# Side-chain choices for a minibinder against a halobacterial UspA domain protein

Target, a UspA domain-containing protein from Halobacteria: MSNLLDTVLLPVASEDDARSSARALAEQDYGTVTVVHIIEKADGAPDKASVEQREQAAEEMFEAARAELGDIETDVVYGADVAEAIFDAATDRDASAIVVTPRGGNRFIRLITGDVALRLVTETEHPVVVLPDRTDETADTETDE

Starting minibinder, 63 residues: SPMSPMEYSIYYLFRAMREYGFITEEEMDRLMREFRRAYRAGDLEGALRVLYRAIRLVLERAQ

The site combines a largely hydrophobic helical stretch (Phe108, Ile109, Ile112, Ala117, Leu120, Val121), a strand from Val128 to Val130, and neighboring loops. The binder initially meets it mainly through helices 1 and 3. Substituted positions always belong to the binder, and residues numbered above 100 to the target.

All structures and outcomes here come from computational prediction, not measurement. Each candidate is built on and compared with the best design so far, called the template.

## Ile10Met, Tyr12Phe and Ala16Ile

The first candidate has methionine in place of Ile10, phenylalanine in place of Tyr12 and isoleucine in place of Ala16. Ile10 touches Leu120, Tyr12 touches target Leu4, Val129 and Leu131, and Ala16 sits against Phe108 and Pro132.

Predicted binding strength shrinks sharply. All three positions keep their partners, but binder Tyr20 loses its hydrogen bond to Pro102 and its contact with Pro132. Branched Ile16 may be crowding it.

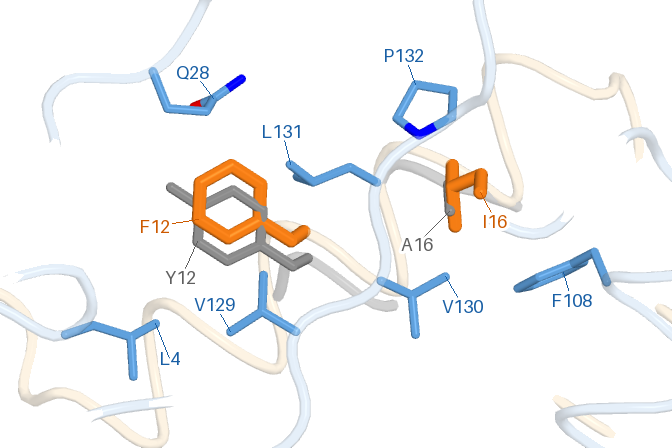
Tyr12Phe and Ala16Ile near target Leu4, Phe108, Val129 and Pro132, with old side chains gray, new ones orange and target residues blue. The close-ups each come from a single predicted structure, whose polar contacts are dashed; the discussion ignores those that don't recur across predictions.

## Pro5Val and Ala62Gln

Next comes valine in place of Pro5, which grazes target Leu4 and Pro127, with glutamine in place of Ala62, which rests on Ile109.

The complex is predicted to be far less stable. No reliable binding pose emerges, so contacts cannot explain the loss.

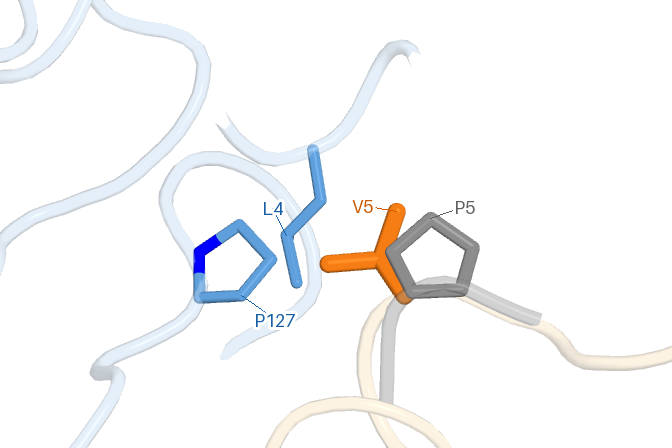
Pro5Val, overlaid on the template pose, near target Leu4 and Pro127.

## Glu19Gln and Val58Leu

This candidate carries glutamine in place of Glu19, which touches Pro132, and leucine in place of Val58, which touches Ile112.

The pair likely makes a much looser binder. Its placement is uncertain, and either the lost charge or the bulkier side chain could be responsible.

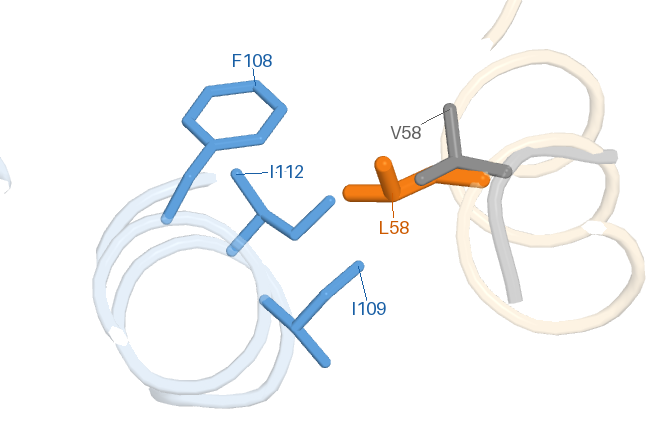
Val58Leu, overlaid on the template pose, near target Phe108, Ile109 and Ile112.

## Tyr12Trp and Tyr52Val

Here tryptophan stands in place of Tyr12, which lies against target Leu4, Val129 and Leu131, and valine in place of Tyr52, which meets Ala117.

The result is likely a looser binder than the template. Trp12 loses target Leu4, and neither Val52 nor binder Leu51 holds Ala117. New contacts elsewhere, including a salt bridge from binder Glu19 to Arg134, apparently do not compensate.

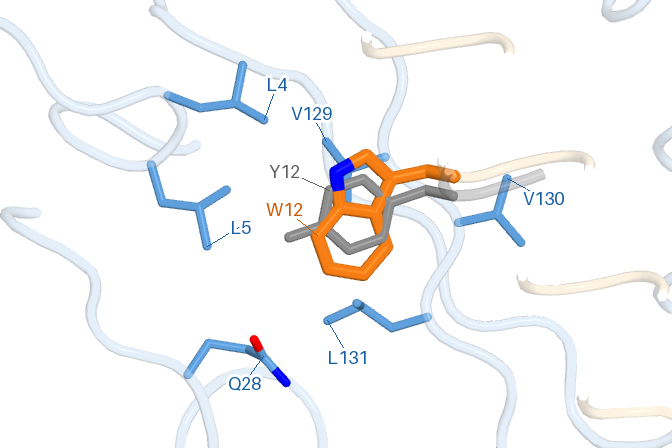
Tyr12Trp beside target Leu4, Val129 and Leu131.

## Tyr12His, Leu48Val and Ile55Val

Now histidine goes in place of Tyr12, again opposite target Leu4, Val129 and Leu131, with valine in place of both Leu48 and Ile55, which touch Val121 and Ile112 respectively.

Predicted affinity falls. His12 misses target Leu4, and both valines only skim their partners, suggesting that these shorter side chains leave the hydrophobic surface poorly covered.

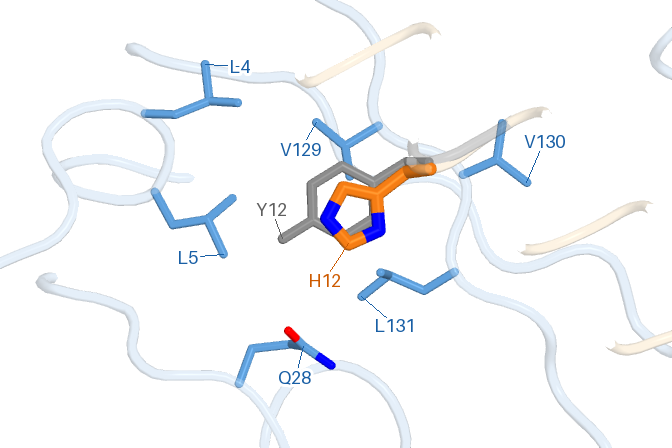
Tyr12His beside target Leu4, Val129 and Leu131.

## Met6His, Ser9Gly and Leu13Tyr

Helix 1 receives histidine in place of Met6, glycine in place of Ser9 and tyrosine in place of Leu13. Met6 touches Val121, Ser9 hydrogen-bonds to the Val128 backbone, and Leu13 meets Phe108 and Leu120.

For predicted binding, this is a large step backward, with no dependable pose. Glycine removes a bonding hydroxyl and tends to destabilize helices, while tyrosine may overfill leucine's space, but neither effect is isolated.

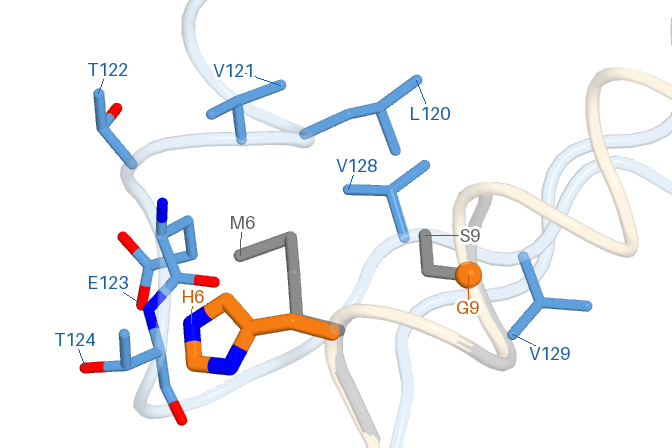
Met6His and Ser9Gly, overlaid on the template pose, near target Val121 and Val128.

## Tyr20Lys and Phe22Tyr

The substitutions are lysine in place of Tyr20 and tyrosine in place of Phe22. Tyr20 hydrogen-bonds to the Pro102 and Asp133 backbones while lying against Gly104, Gly105, Phe108 and Pro132. Phe22 covers Phe108 and Ile109.

Computed binding strength shrinks greatly, and the pose is unresolved. Flexible lysine probably cannot imitate a ring that both packs and positions a hydroxyl, though Tyr22's added polarity may also hurt.

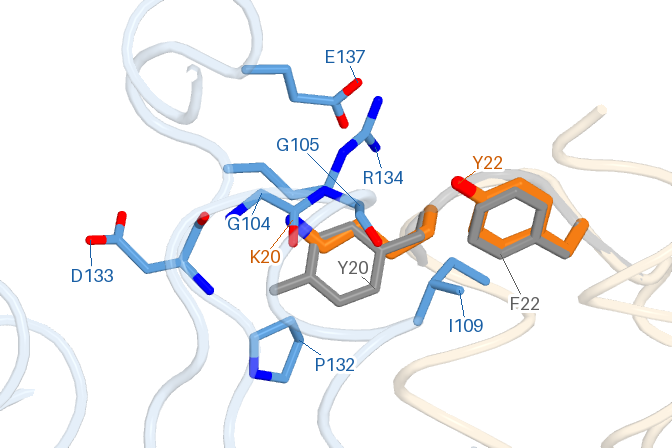
Tyr20Lys and Phe22Tyr, overlaid on the template pose, near target Gly105, Ile109, Pro132 and Asp133.

## Ile10Val and Glu60Arg

This candidate has valine in place of Ile10, which touches Leu120, and arginine in place of Glu60, which has no consistent target partner.

The complex is expected to be more stable, and both substitutions enter the template. Neither new residue contacts the target steadily, so the interface offers no clear explanation.

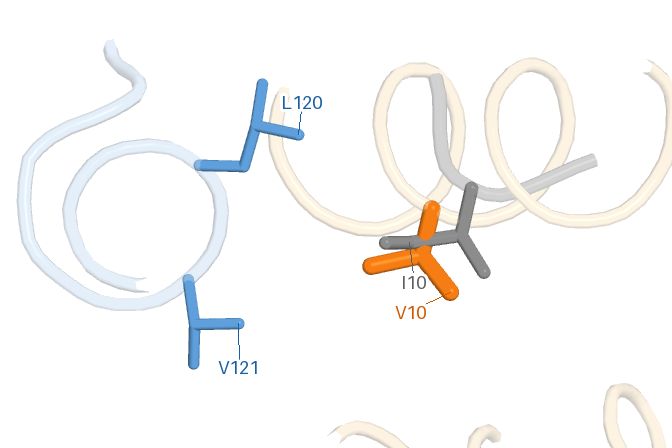
Ile10Val near target Leu120 and Val121.

## Tyr8Phe, Ala16Phe and Leu59Val

Phenylalanine goes in place of both Tyr8 and Ala16, and valine in place of Leu59. In this template Tyr8 touches Pro127, Ala16 meets Phe108, Val130 and Pro132, and Leu59 meets Ile109 and Thr113.

These likely make the binder much looser. Phe16 adds Pro102 and Leu131, but binder Tyr20 loses its Pro102 bond and Phe108 contact, while Val59 scarcely reaches its partners. As with isoleucine, bulk at position 16 seems to displace Tyr20.

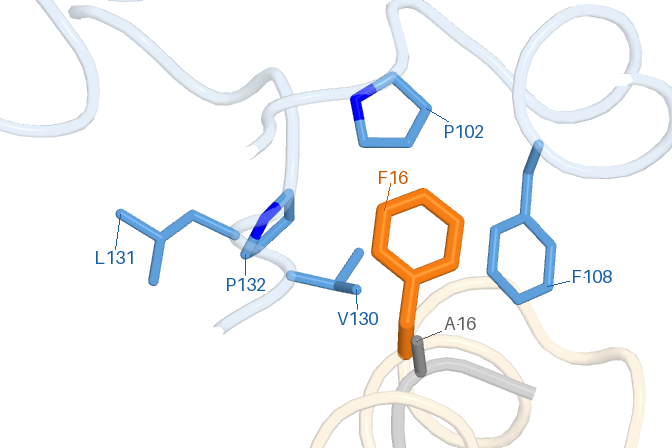
Ala16Phe among target Pro102, Phe108, Val130 and Pro132.

## Met6Arg and Met28Phe

Next is arginine in place of Met6, which rests on Val121, with phenylalanine in place of Met28, a helix 2 residue without steady target contact.

The outcome is likely a tighter binder, and both are carried forward. Arg6 hydrogen-bonds to the backbones of Val121, Thr122 and Thr124, and binder Phe35 gains Val121. Arginine plausibly suits the carbonyls exposed where the target helix ends. Phe28 stays off the interface but could contribute indirectly.

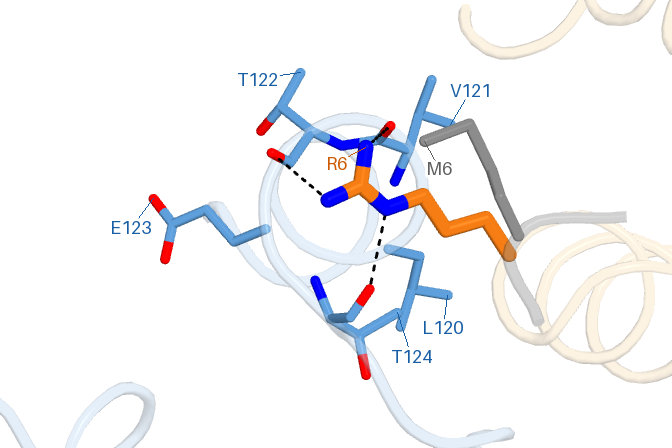
Met6Arg beside target Val121, Thr122, Glu123 and Thr124.

## Phe22Ile and Val58Ile

Isoleucine goes in place of both Phe22, which covers Phe108 and Ile109, and Val58, which touches Ile112.

Modelled affinity falls steeply, leaving no trustworthy pose. Both positions remain hydrophobic, so shape probably matters at one or both.

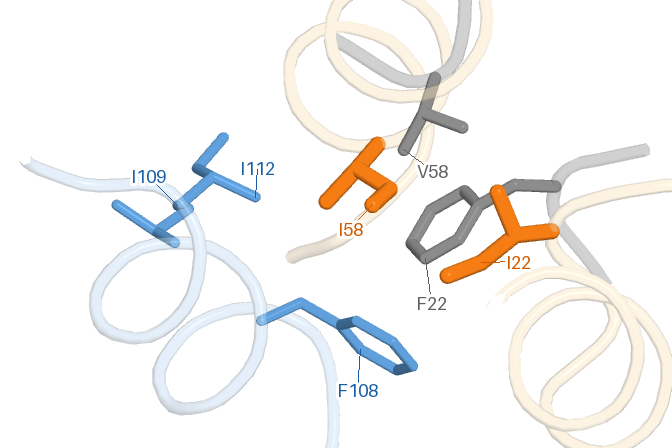
Phe22Ile and Val58Ile near target Phe108, Ile109 and Ile112.

## Arg6Glu and Tyr39Phe

This candidate puts glutamate in place of Arg6, the backbone partner of Val121, Thr122 and Thr124, and phenylalanine in place of Tyr39, which brushes Val121.

Predicted binding takes a large step backward, and the binder cannot be placed reliably. Glutamate cannot donate arginine's hydrogen bonds and may be repelled by Glu123, making it the likelier cause.

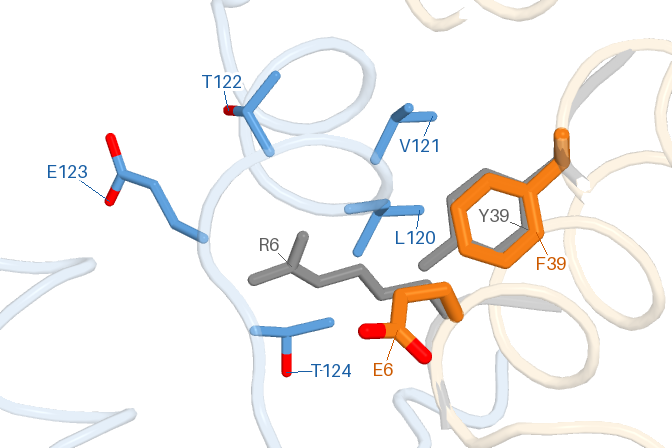
Arg6Glu and Tyr39Phe, overlaid on the template pose, near target Val121, Glu123 and Thr124.

## Pro5Tyr and Ile55Val

Here tyrosine stands in place of Pro5, now nestled against Glu125, His126 and Pro127, and valine in place of Ile55, which touches Ile112.

Expected binding strength shrinks markedly. Tyr5 trades Glu125 and His126 for target Leu4, and binder Ser9 stops packing against Val128. Val55 retains Ile112, which points toward a poorer fit at the start of helix 1.

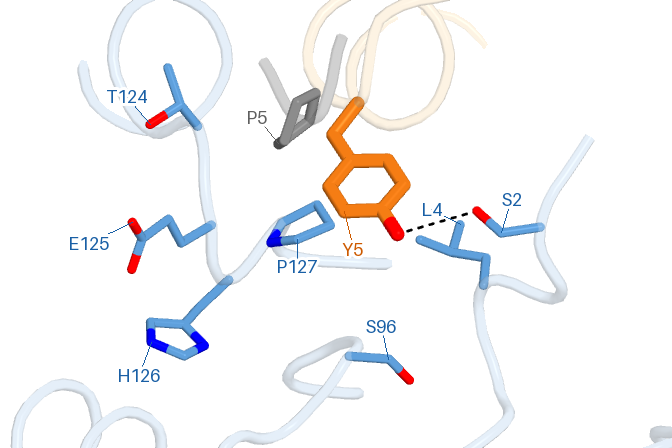
Pro5Tyr near target Leu4, Glu125, His126 and Pro127.

## Leu51Phe and Tyr52Gln

Helix 3 receives phenylalanine in place of Leu51, which meets Ala117, and glutamine in place of Tyr52, which now only grazes Leu118.

The modelled complex is less stable. Phe51 adds Val121, but Gln52 has no steady partner, binder Arg6 loses its Val121 bond and binder Ile55 leaves Ile112. The ring may nudge helix 3 out of position.

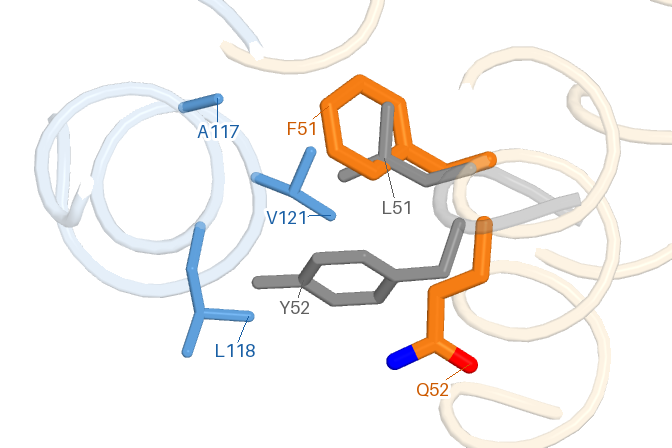
Leu51Phe and Tyr52Gln near target Ala117, Leu118 and Val121.

## Pro5Val, Glu19Asp and Tyr52Ile

This candidate combines valine in place of Pro5, aspartate in place of Glu19 and isoleucine in place of Tyr52. Pro5 lies along Glu125 to Pro127, Glu19 touches Pro132 and bonds through its backbone to Arg134, and Tyr52 grazes Leu118.

Together they likely make a far looser binder. Val5 loses Glu125 and His126, Asp19 hardly reaches Pro132, Ile52 lacks steady contact, and binder Arg6 loses its Thr124 bond. The resemblance to Tyr5 suggests that proline fits this target loop particularly well.

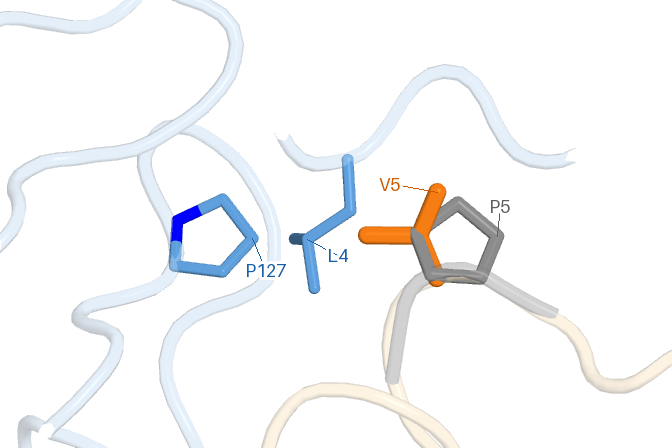
Pro5Val near target Leu4 and Pro127, with the template overlaid on the new pose.

## Met17Leu and Tyr20Leu

Leucine goes in place of both Met17, which touches Phe108, and Tyr20, which bridges the Pro102 and Asp133 backbones and packs among nearby residues.

The result is likely much looser binding. Leu17 keeps Phe108, whereas Leu20 retains only Phe108 and Pro132. Losing tyrosine's hydrogen bonds and flat ring is the probable cost.

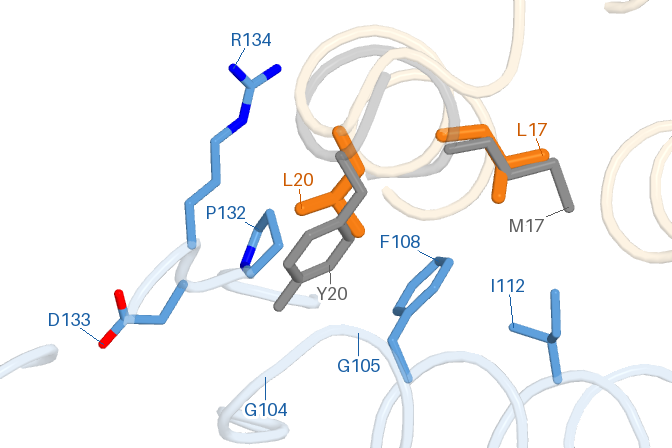
Tyr20Leu and Met17Leu near target Gly104, Phe108, Pro132 and Asp133.

## Tyr8Trp, Tyr39Phe and Leu51Val

This candidate has tryptophan in place of Tyr8, phenylalanine in place of Tyr39 and valine in place of Leu51. Tyr8 touches Pro127, Tyr39 brushes Val121, and Leu51 meets Ala117.

Predicted affinity rises, and all three join the template. Trp8 reaches target Leu4, Phe39 settles on Val121, and Val51 keeps Ala117, which binder Leu48 and Tyr52 now also touch. Closer hydrophobic packing may outweigh the loss of binder Arg6's bond to Val121, though no single substitution can be credited. Phe39's presence here also strengthens the case against Glu6.

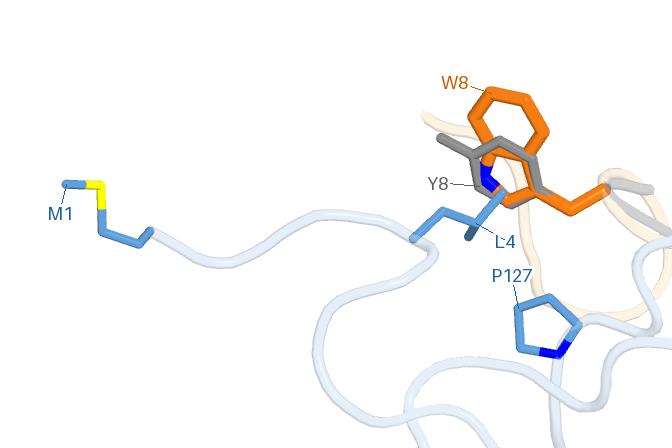
Tyr8Trp near target Met1, Leu4 and Pro127.

## Phe35Trp and Leu59Ser

Here tryptophan goes in place of Phe35, which touches Val121, and serine in place of Leu59, which spans Ile109, Ile112 and Thr113.

For predicted binding, this is a major step backward. Trp35 leaves Val121, Ser59 only skims Ile109 and Thr113, and binder Arg6 loses its Thr122 bond. Serine, like valine earlier, seems too short, and tryptophan may disturb the packing near Arg6.

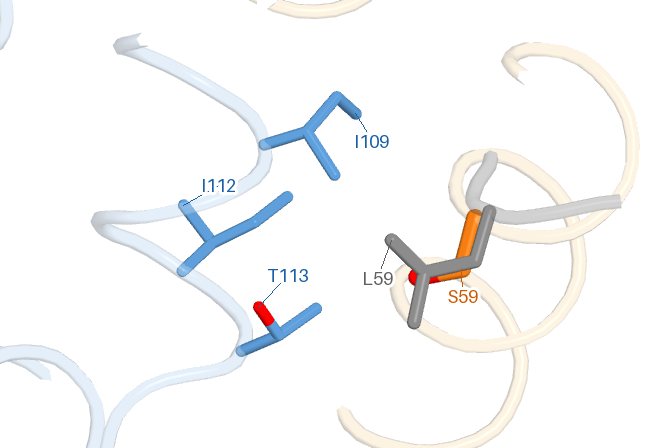
Leu59Ser near target Ile109, Ile112 and Thr113.

## What the predictions favor

The best design carries Arg6, Trp8, Val10, Phe28, Phe39, Val51 and Arg60, and is predicted to bind far better than the start, with a confidently modelled interface.

Its sequence: SPMSPREWSVYYLFRAMREYGFITEEEFDRLMREFRRAFRAGDLEGALRVVYRAIRLVLRRAQ

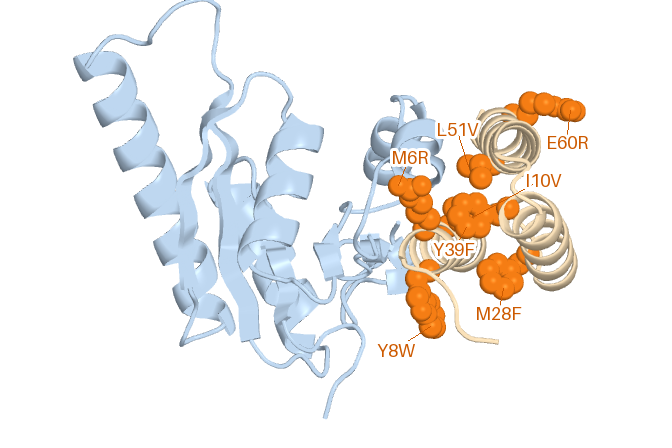
The final complex, with the target pale blue, the binder pale orange and side chains that differ from the start as orange spheres.

Because every candidate combines substitutions, preferences at single positions remain inferences. On binder helix 1, the predictions favor side chains that hydrogen-bond to target backbone: Arg6 to Thr122 and Thr124, Ser9 to Val128, and Tyr20 to Pro102 and Asp133. They also favor proline at 5, tyrosine at 12 against target Leu4 and Val129, and a small residue at 16 that leaves room for Tyr20.

The target's helical stretch appears to want closely fitted hydrophobic partners. Binder Leu13, Met17 and Phe22 surround Phe108, binder Ile55, Val58 and Leu59 cover Ile112, and binder Phe35, Phe39 and Leu48 gather around Val121.

The predictions argue against an acidic residue at binder position 6, bulk at 16, replacing Pro5 or Tyr20, enlarging Val58, and shortening Ile55 or Leu59. They tend to disfavor a larger side chain whose extra contacts come at the expense of its neighbors.